Nanobody design against a mite fatty acid-binding protein

The binder covers a largely hydrophobic helical patch and neighbouring loops on a fatty acid-binding protein from Acariformes mites. Structures and outcomes here are all computed, and none has been measured.

Target sequence: MVQFEGKYQLESSENFDEFLKELGVGFILRNLAKTTKPTIEVVKDGDYWVIKTHTSLKTTEIRFKIDEEFDESRMDGKTVKTVVVMDGDNTMVQTQKGDKEVKIIREFSETHLKTTCIVGEITSVRVYKRSV

Starting nanobody: QVQLQESGGGLVQAGGSLRLSCAGSGRTAGIFIMAWFRQAPGKEREFVSSIQIEKGTTVYRDSVKGRFTIARDNAANAVYLQMNSLKPEDTAVYYCAAVDRKSGRDYWGQGTQVTVSS

This is the structural model for those sequences.
Amino acid sequence: MVQFEGKYQLESSENFDEFLKELGVGFILRNLAKTTKPTIEVVKDGDYWVIKTHTSLKTTEIRFKIDEEFDESRMDGKTVKTVVVMDGDNTMVQTQKGDKEVKIIREFSETHLKTTCIVGEITSVRVYKRSV
Amino acid sequence: QVQLQESGGGLVQAGGSLRLSCAGSGRTAGIFIMAWFRQAPGKEREFVSSIQIEKGTTVYRDSVKGRFTIARDNAANAVYLQMNSLKPEDTAVYYCAAVDRKSGRDYWGQGTQVTVSS
Repeated sequence: MVQFEGKYQLESSENFDEFLKELGVGFILRNLAKTTKPTIEVVKDGDYWVIKTHTSLKTTEIRFKIDEEFDESRMDGKTVKTVVVMDGDNTMVQTQKGDKEVKIIREFSETHLKTTCIVGEITSVRVYKRSV
Repeated sequence: QVQLQESGGGLVQAGGSLRLSCAGSGRTAGIFIMAWFRQAPGKEREFVSSIQIEKGTTVYRDSVKGRFTIARDNAANAVYLQMNSLKPEDTAVYYCAAVDRKSGRDYWGQGTQVTVSS
């Protein structure tokens, strides 16, 4: 089983501006997103997983148990029902059940975290390099 | 609903300094980010710097890091951009911008001209 816990730094990003635009994120925040290099921190706390996203602007986090629905606060100010399930030994699949369904697929390896963000017909792929 | 007014632009020699100010008025309680953008003739509007109002976290475009400093005054609901070591490529109209936390709505000022002569 791959080690999920660690810190990951953004290495590449494809189509993320279009993903944000489809979610209705405005010009200012989309431009700010282009300027920042987020890092992701994954921690296991008992039965809970905590995924923190650190930017120079702020840190956000989700805290969840696998297969249990929770309320997620998004940066657009909306709260959505969310569930994270495991797919095989190395992949977390997060589904946000808002006005538009959003999938965030996190594929973990020893060296990288590949995050695929899907809304409607838009797919964005962001690859993070493991730093610890 | 939110009005933004820039001031402090002008003509300055290369290597000089300017301080831009942006005053917000109207329904400003929901604003969580204020930012500076700039637009040179024939170019797209580009991000310069931002500040998160509550925590004070700042972000800078790489080309201005170490030369520009954004700061806020919560009592006056204003932000400042201190611009040092100015270069001719900094010549642009500078726009103050703000983002509402709940709606995500963008607000823009009318702009102030900064001209850096060589």

Numbering is sequential along each chain, not an antibody scheme. Every change is in the binder, and each trial is compared with the reference, the best design so far.

The first trial, p.Val59Leu + p.Val99Tyr, is predicted to bind more tightly and becomes the reference. In CDR2, residue 59 moves from target Leu32 and Leu57 to target Thr35 and Thr36, while binder Thr57 picks up target Ser56. In CDR3, Tyr99 covers target Ile28 and Leu29 as valine did. Leucine's longer reach may help, but the changes are not tested separately.

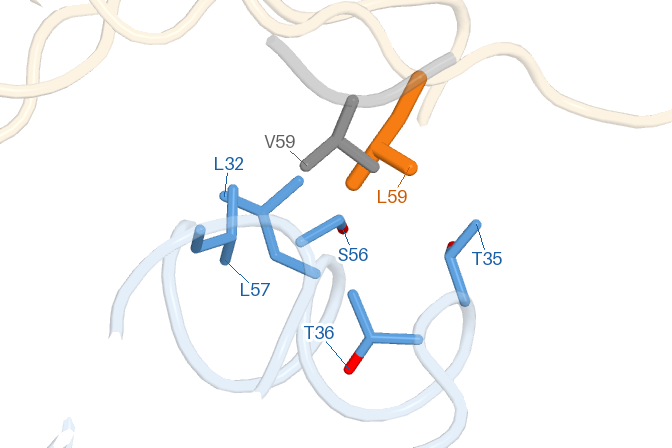
The p.Val59Leu change near target Leu32, Thr35, Thr36 and Leu57, with the old side chain gray, the new one orange and target residues blue. These views use one predicted model apiece and draw its polar contacts as dashes; only those that persist from model to model count as bonds in the text.

With p.Gly104Arg, predicted binding tightens, and the change is kept. This CDR3 glycine has no steady target contact, whereas arginine hydrogen-bonds to the backbone of target Asp76 and lies against Gly77. A long hydrogen-bond donor apparently brings another loop within reach.

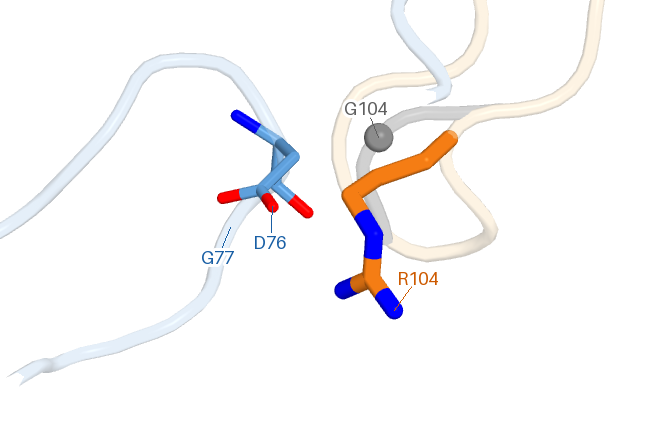
The p.Gly104Arg change beside target Asp76 and Gly77.

The p.Ile33Asn variant is predicted to bind far more weakly and is dropped. Ile33 in CDR1 rests on target Leu32, which asparagine only grazes. A polar amide is probably a poor cover for this hydrophobic spot.

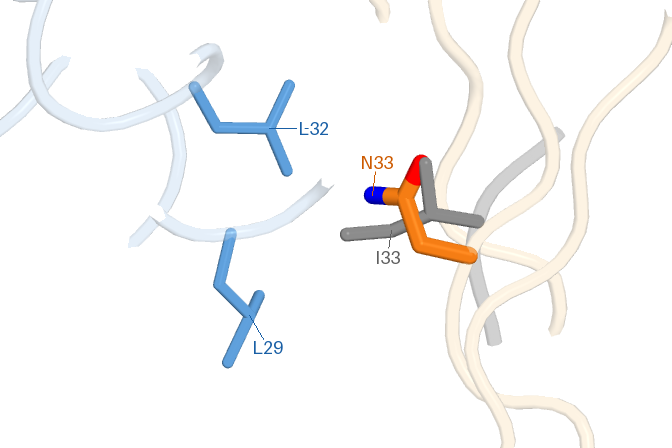
The p.Ile33Asn change near target Leu29 and Leu32.

Next, p.Phe32Met + p.Thr57Ala + p.Tyr99Val is predicted to bind more tightly and takes over as the reference. Met32 in CDR1 meets target Leu29, where phenylalanine had no steady contact. Binder Ala57 still touches target Leu57, the restored Val99 keeps target Ile28 and Leu29, and binder Arg104 gains a hydrogen bond to the backbone of target Met75. Flexible methionine may fit better, though no change can be credited alone.

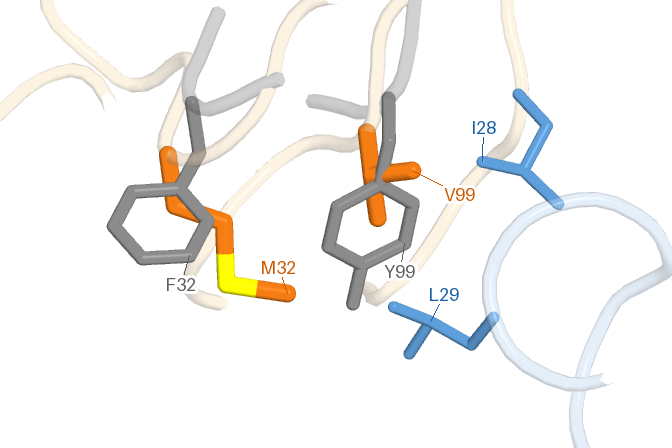
The p.Tyr99Val and p.Phe32Met changes beside target Ile28 and Leu29.

For p.Ile33Arg + p.Thr58Ser + p.Ala97Phe, the prediction is much weaker binding, and the reference stands. The variant cannot be placed reliably on the target, so its contacts are unknown. In the reference, binder Ile33 and Ala97 sit against target Leu32 and Ile28, while binder Thr58 is marginal. A charge or a bulky ring could plausibly disrupt those hydrophobic contacts.

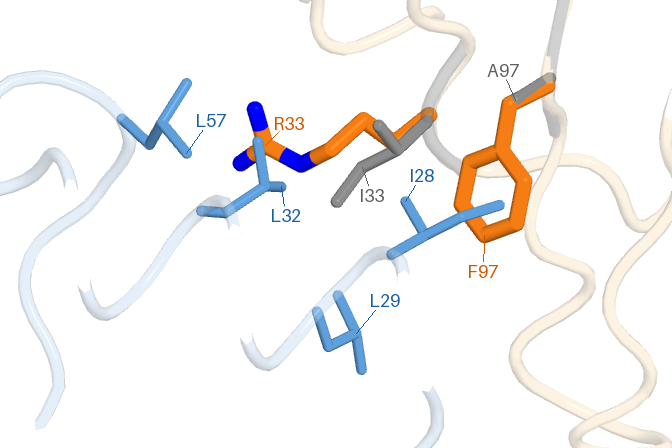
The p.Ile33Arg and p.Ala97Phe changes, laid onto the earlier design's pose, near target Ile28, Leu29, Leu32 and Leu57.

The pair p.Met32Phe + p.Asp106Glu is predicted to bind about as tightly as the reference and is not adopted. Binder Phe32 largely lets go of target Leu29. Glu106 in CDR3 preserves aspartate's hydrogen bonds to the backbone of target Phe27 and Ile28, and extends its packing from Ile28 to Gly26 and Phe27. Either acid seems suited to the exposed backbone at this helix's start, although opposing effects could be cancelling.

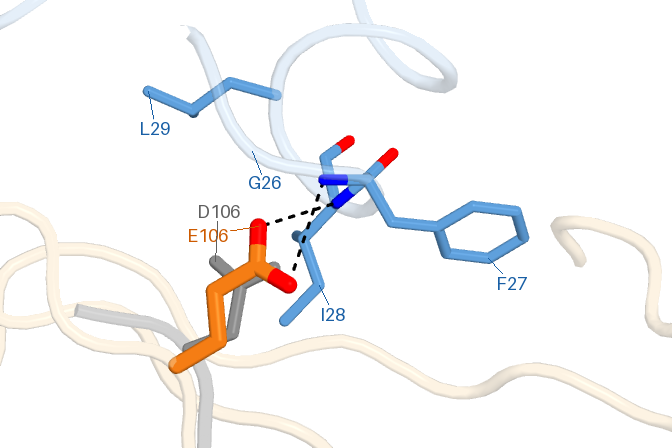
The p.Asp106Glu change beside target Gly26, Phe27, Ile28 and Leu29.

Combining p.Met32Phe + p.Arg105Tyr gives a design predicted to bind more weakly, and it is set aside. Binder Phe32 again only brushes target Leu29, and binder Arg104 slips off target Gly77. Neither side chain at CDR3 position 105 holds the target steadily, so any effect from there is probably indirect.

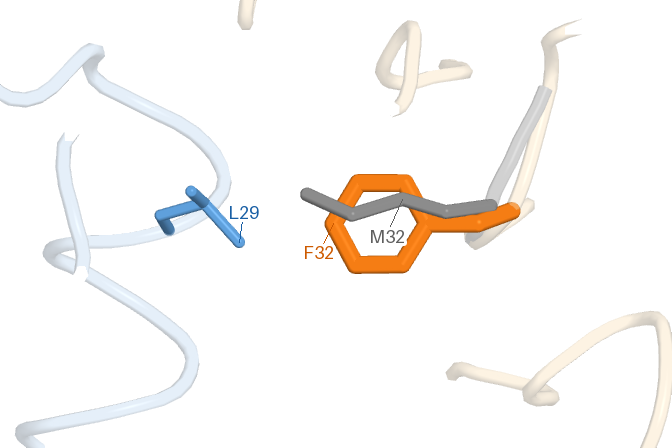
The p.Met32Phe change beside target Leu29.

Much weaker binding is predicted for p.Leu59Phe + p.Tyr107Ala, and neither change is kept. Binder Leu59 lies on target Leu32, Thr35 and Thr36, but phenylalanine shifts to Ser56 and Leu57. Binder Met32 and Ala57 lose their contacts, though binder Gln52 gains a hydrogen bond to the backbone of target Leu57. The ring may fit poorly. CDR3 position 107 hardly meets target Ile28 in either form, but losing its tyrosine could alter the loop.

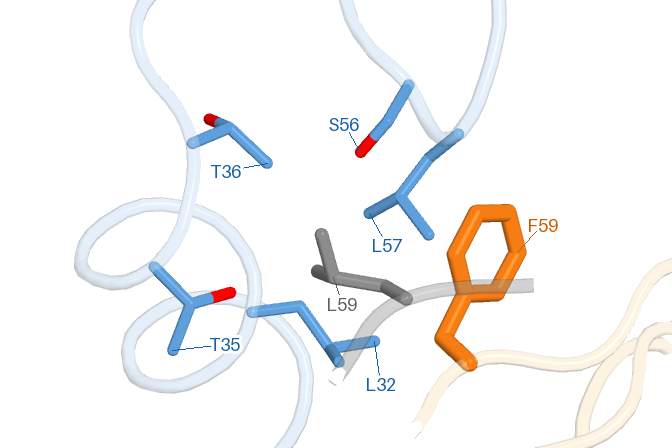
The p.Leu59Phe change among target Leu32, Thr35, Thr36, Ser56 and Leu57.

In CDR2, p.Gln52Leu + p.Lys55Asn is predicted to bind more tightly, making it the new reference. Leu52 settles against target Leu57 and Lys58, which glutamine only skimmed. Asn55 hydrogen-bonds to the backbone of target Leu57, where lysine had no steady contact. Hydrophobic cover beside a short polar group seems to suit this loop, though their shares are unresolved.

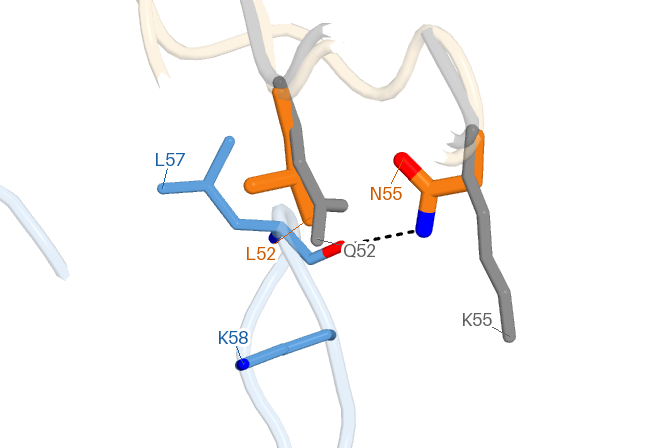
The p.Gln52Leu and p.Lys55Asn changes beside target Leu57 and Lys58.

The trial of p.Thr58Tyr + p.Arg104Tyr comes out weaker in predicted binding and is discarded. Binder position 58 stays peripheral. Tyr104 spreads over target Leu29, Met75, Asp76 and Gly77 but lacks arginine's hydrogen bond to Met75. Binder Arg45 gains target Phe27, while binder Leu52 loses target Lys58 and binder Asn55 loses its hydrogen bond. Broader packing does not appear to repay these losses.

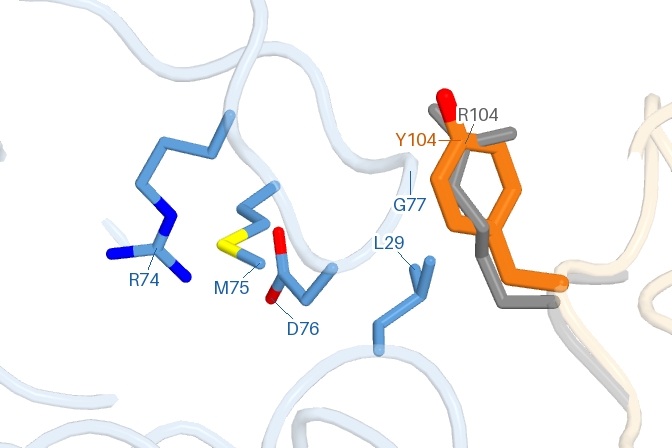
The p.Arg104Tyr change near target Leu29, Met75, Asp76 and Gly77.

On its own, p.Leu59Ser is predicted to bind more weakly, so leucine stays. Leucine here spans target Leu32, Thr35, Thr36 and Leu57, while serine retains only Leu57. Binder Ser50 also loses target Leu32, though binder Asp106 gains target Gly26. Serine is probably too small and polar to bridge helix and loop.

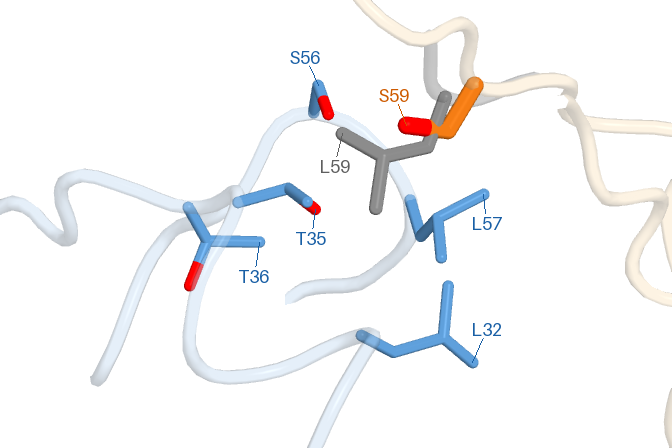
The p.Leu59Ser change among target Leu32, Thr35, Thr36, Ser56 and Leu57.

Predicted binding weakens with p.Glu54Leu + p.Thr58Leu, which is not carried forward. In CDR2, Glu54 only skims target Lys58, and Leu54 finds no steady partner. Binder position 58 remains at the margin of target Leu57, and binder Leu52 loses target Lys58. The added hydrophobic groups seem to find little to bury.

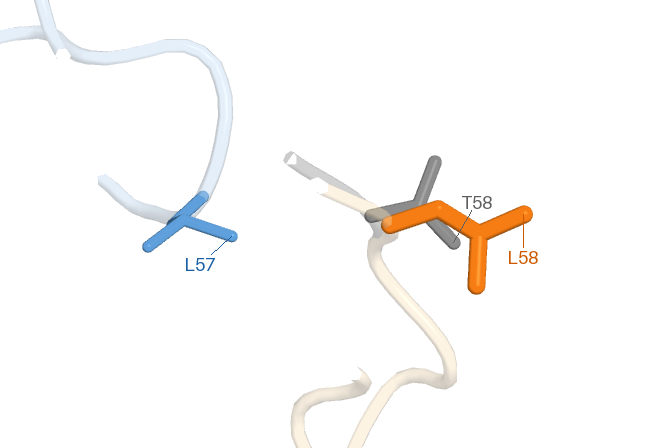
The p.Thr58Leu change near target Leu57.

The p.Leu59Tyr variant is predicted to bind far more weakly and is rejected. Tyrosine hydrogen-bonds to the backbone of target Thr35 and touches Thr35, Thr36 and Ser56, but gives up Leu32 and Leu57. Binder Ser50, Leu52 and Asn55 each lose a contact too. The ring probably displaces CDR2, at a cost the new bond cannot cover.

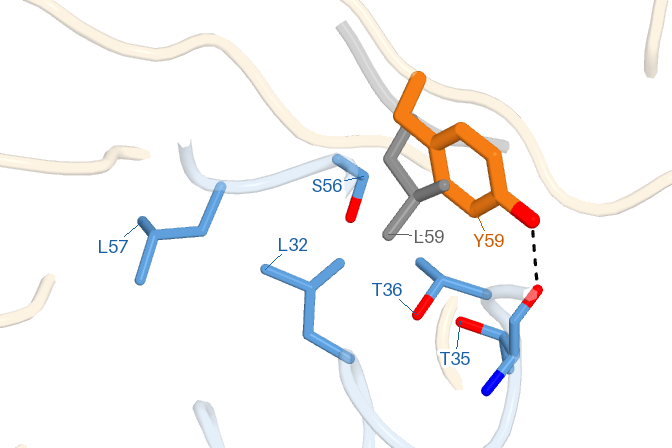
The p.Leu59Tyr change among target Leu32, Thr35, Thr36, Ser56 and Leu57.

With p.Leu52Trp + p.Arg104Val, the design is predicted to bind more weakly, leaving the reference in place. Binder Trp52 keeps target Lys58 but loses Leu57. Binder Val104 touches target Leu29 and Asp76, but its side chain cannot reproduce arginine's hydrogen bond to Met75. Binder Ser50 also leaves target Leu32. Either change could be responsible.

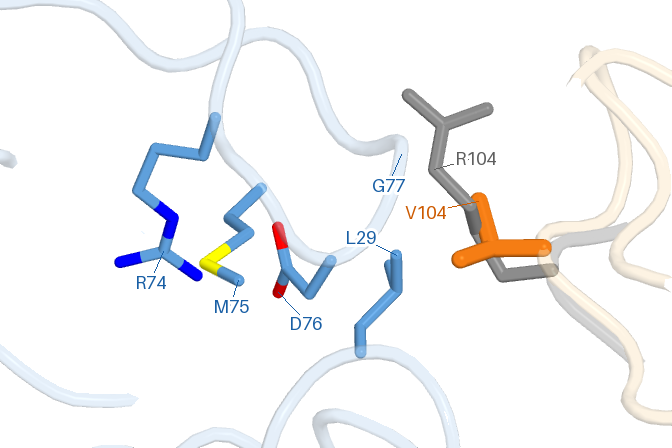
The p.Arg104Val change near target Leu29, Met75, Asp76 and Gly77.

The pair p.Asn55Tyr + p.Leu59Asn brings much weaker predicted binding and is dropped. Binder Tyr55 forfeits the hydrogen bond to target Leu57, and binder Asn59 trades leucine's packing for a hydrogen bond to target Thr35. Binder Ser50 loses target Leu32, and binder Leu52 loses target Lys58. Together the changes appear to loosen the hold of CDR2.

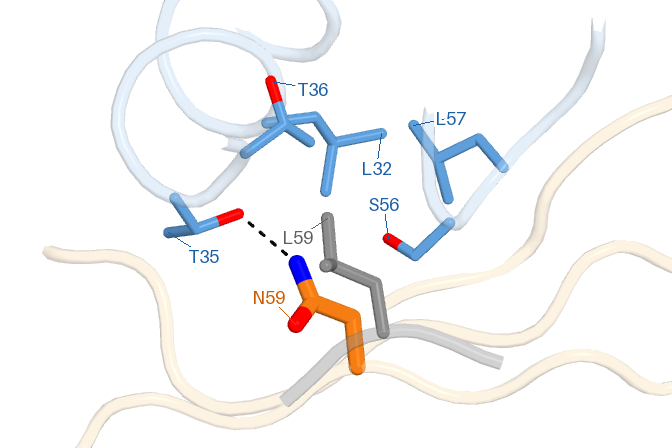
The p.Leu59Asn change among target Leu32, Thr35, Thr36, Ser56 and Leu57.

The best design overall carries p.Phe32Met + p.Gln52Leu + p.Lys55Asn + p.Thr57Ala + p.Val59Leu + p.Gly104Arg. It is predicted to bind far more tightly than the start, with a confidently modelled interface.

Final nanobody: QVQLQESGGGLVQAGGSLRLSCAGSGRTAGIMIMAWFRQAPGKEREFVSSILIENGATLYRDSVKGRFTIARDNAANAVYLQMNSLKPEDTAVYYCAAVDRKSRRDYWGQGTQVTVSS

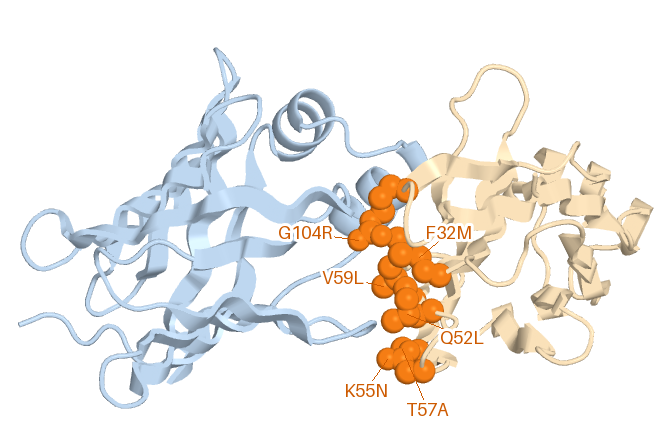
The final complex, with the target pale blue, the binder pale orange and side chains that differ from the start as orange spheres.

The predictions favor hydrophobic cover over target Phe27, Ile28, Leu29 and Leu32. Binder Met32, Ile33, Ala97 and Val99 supply it, along with framework Phe37, Phe47 and Trp108, which were never varied. Binder position 59 does best with leucine, bridging the target's helix and its Leu57 loop. Around that core, the predictions favor polar groups that reach target backbone: binder Asn55 to Leu57, with binder Leu52 packed alongside, binder Arg104 to the Met75 loop, and an acid at binder 106 to Phe27 and Ile28. Support is firmest for binder Ile33, Leu59 and Arg104, where single changes were tested.

In the binder, the predictions argue against polar or charged residues at 33 and against rings or small polar residues at 59. More tentatively, they discourage added bulk at 97 and hydrophobic replacements at 54, 58 and 104. A new hydrogen bond is not expected to help when it costs the packing around it.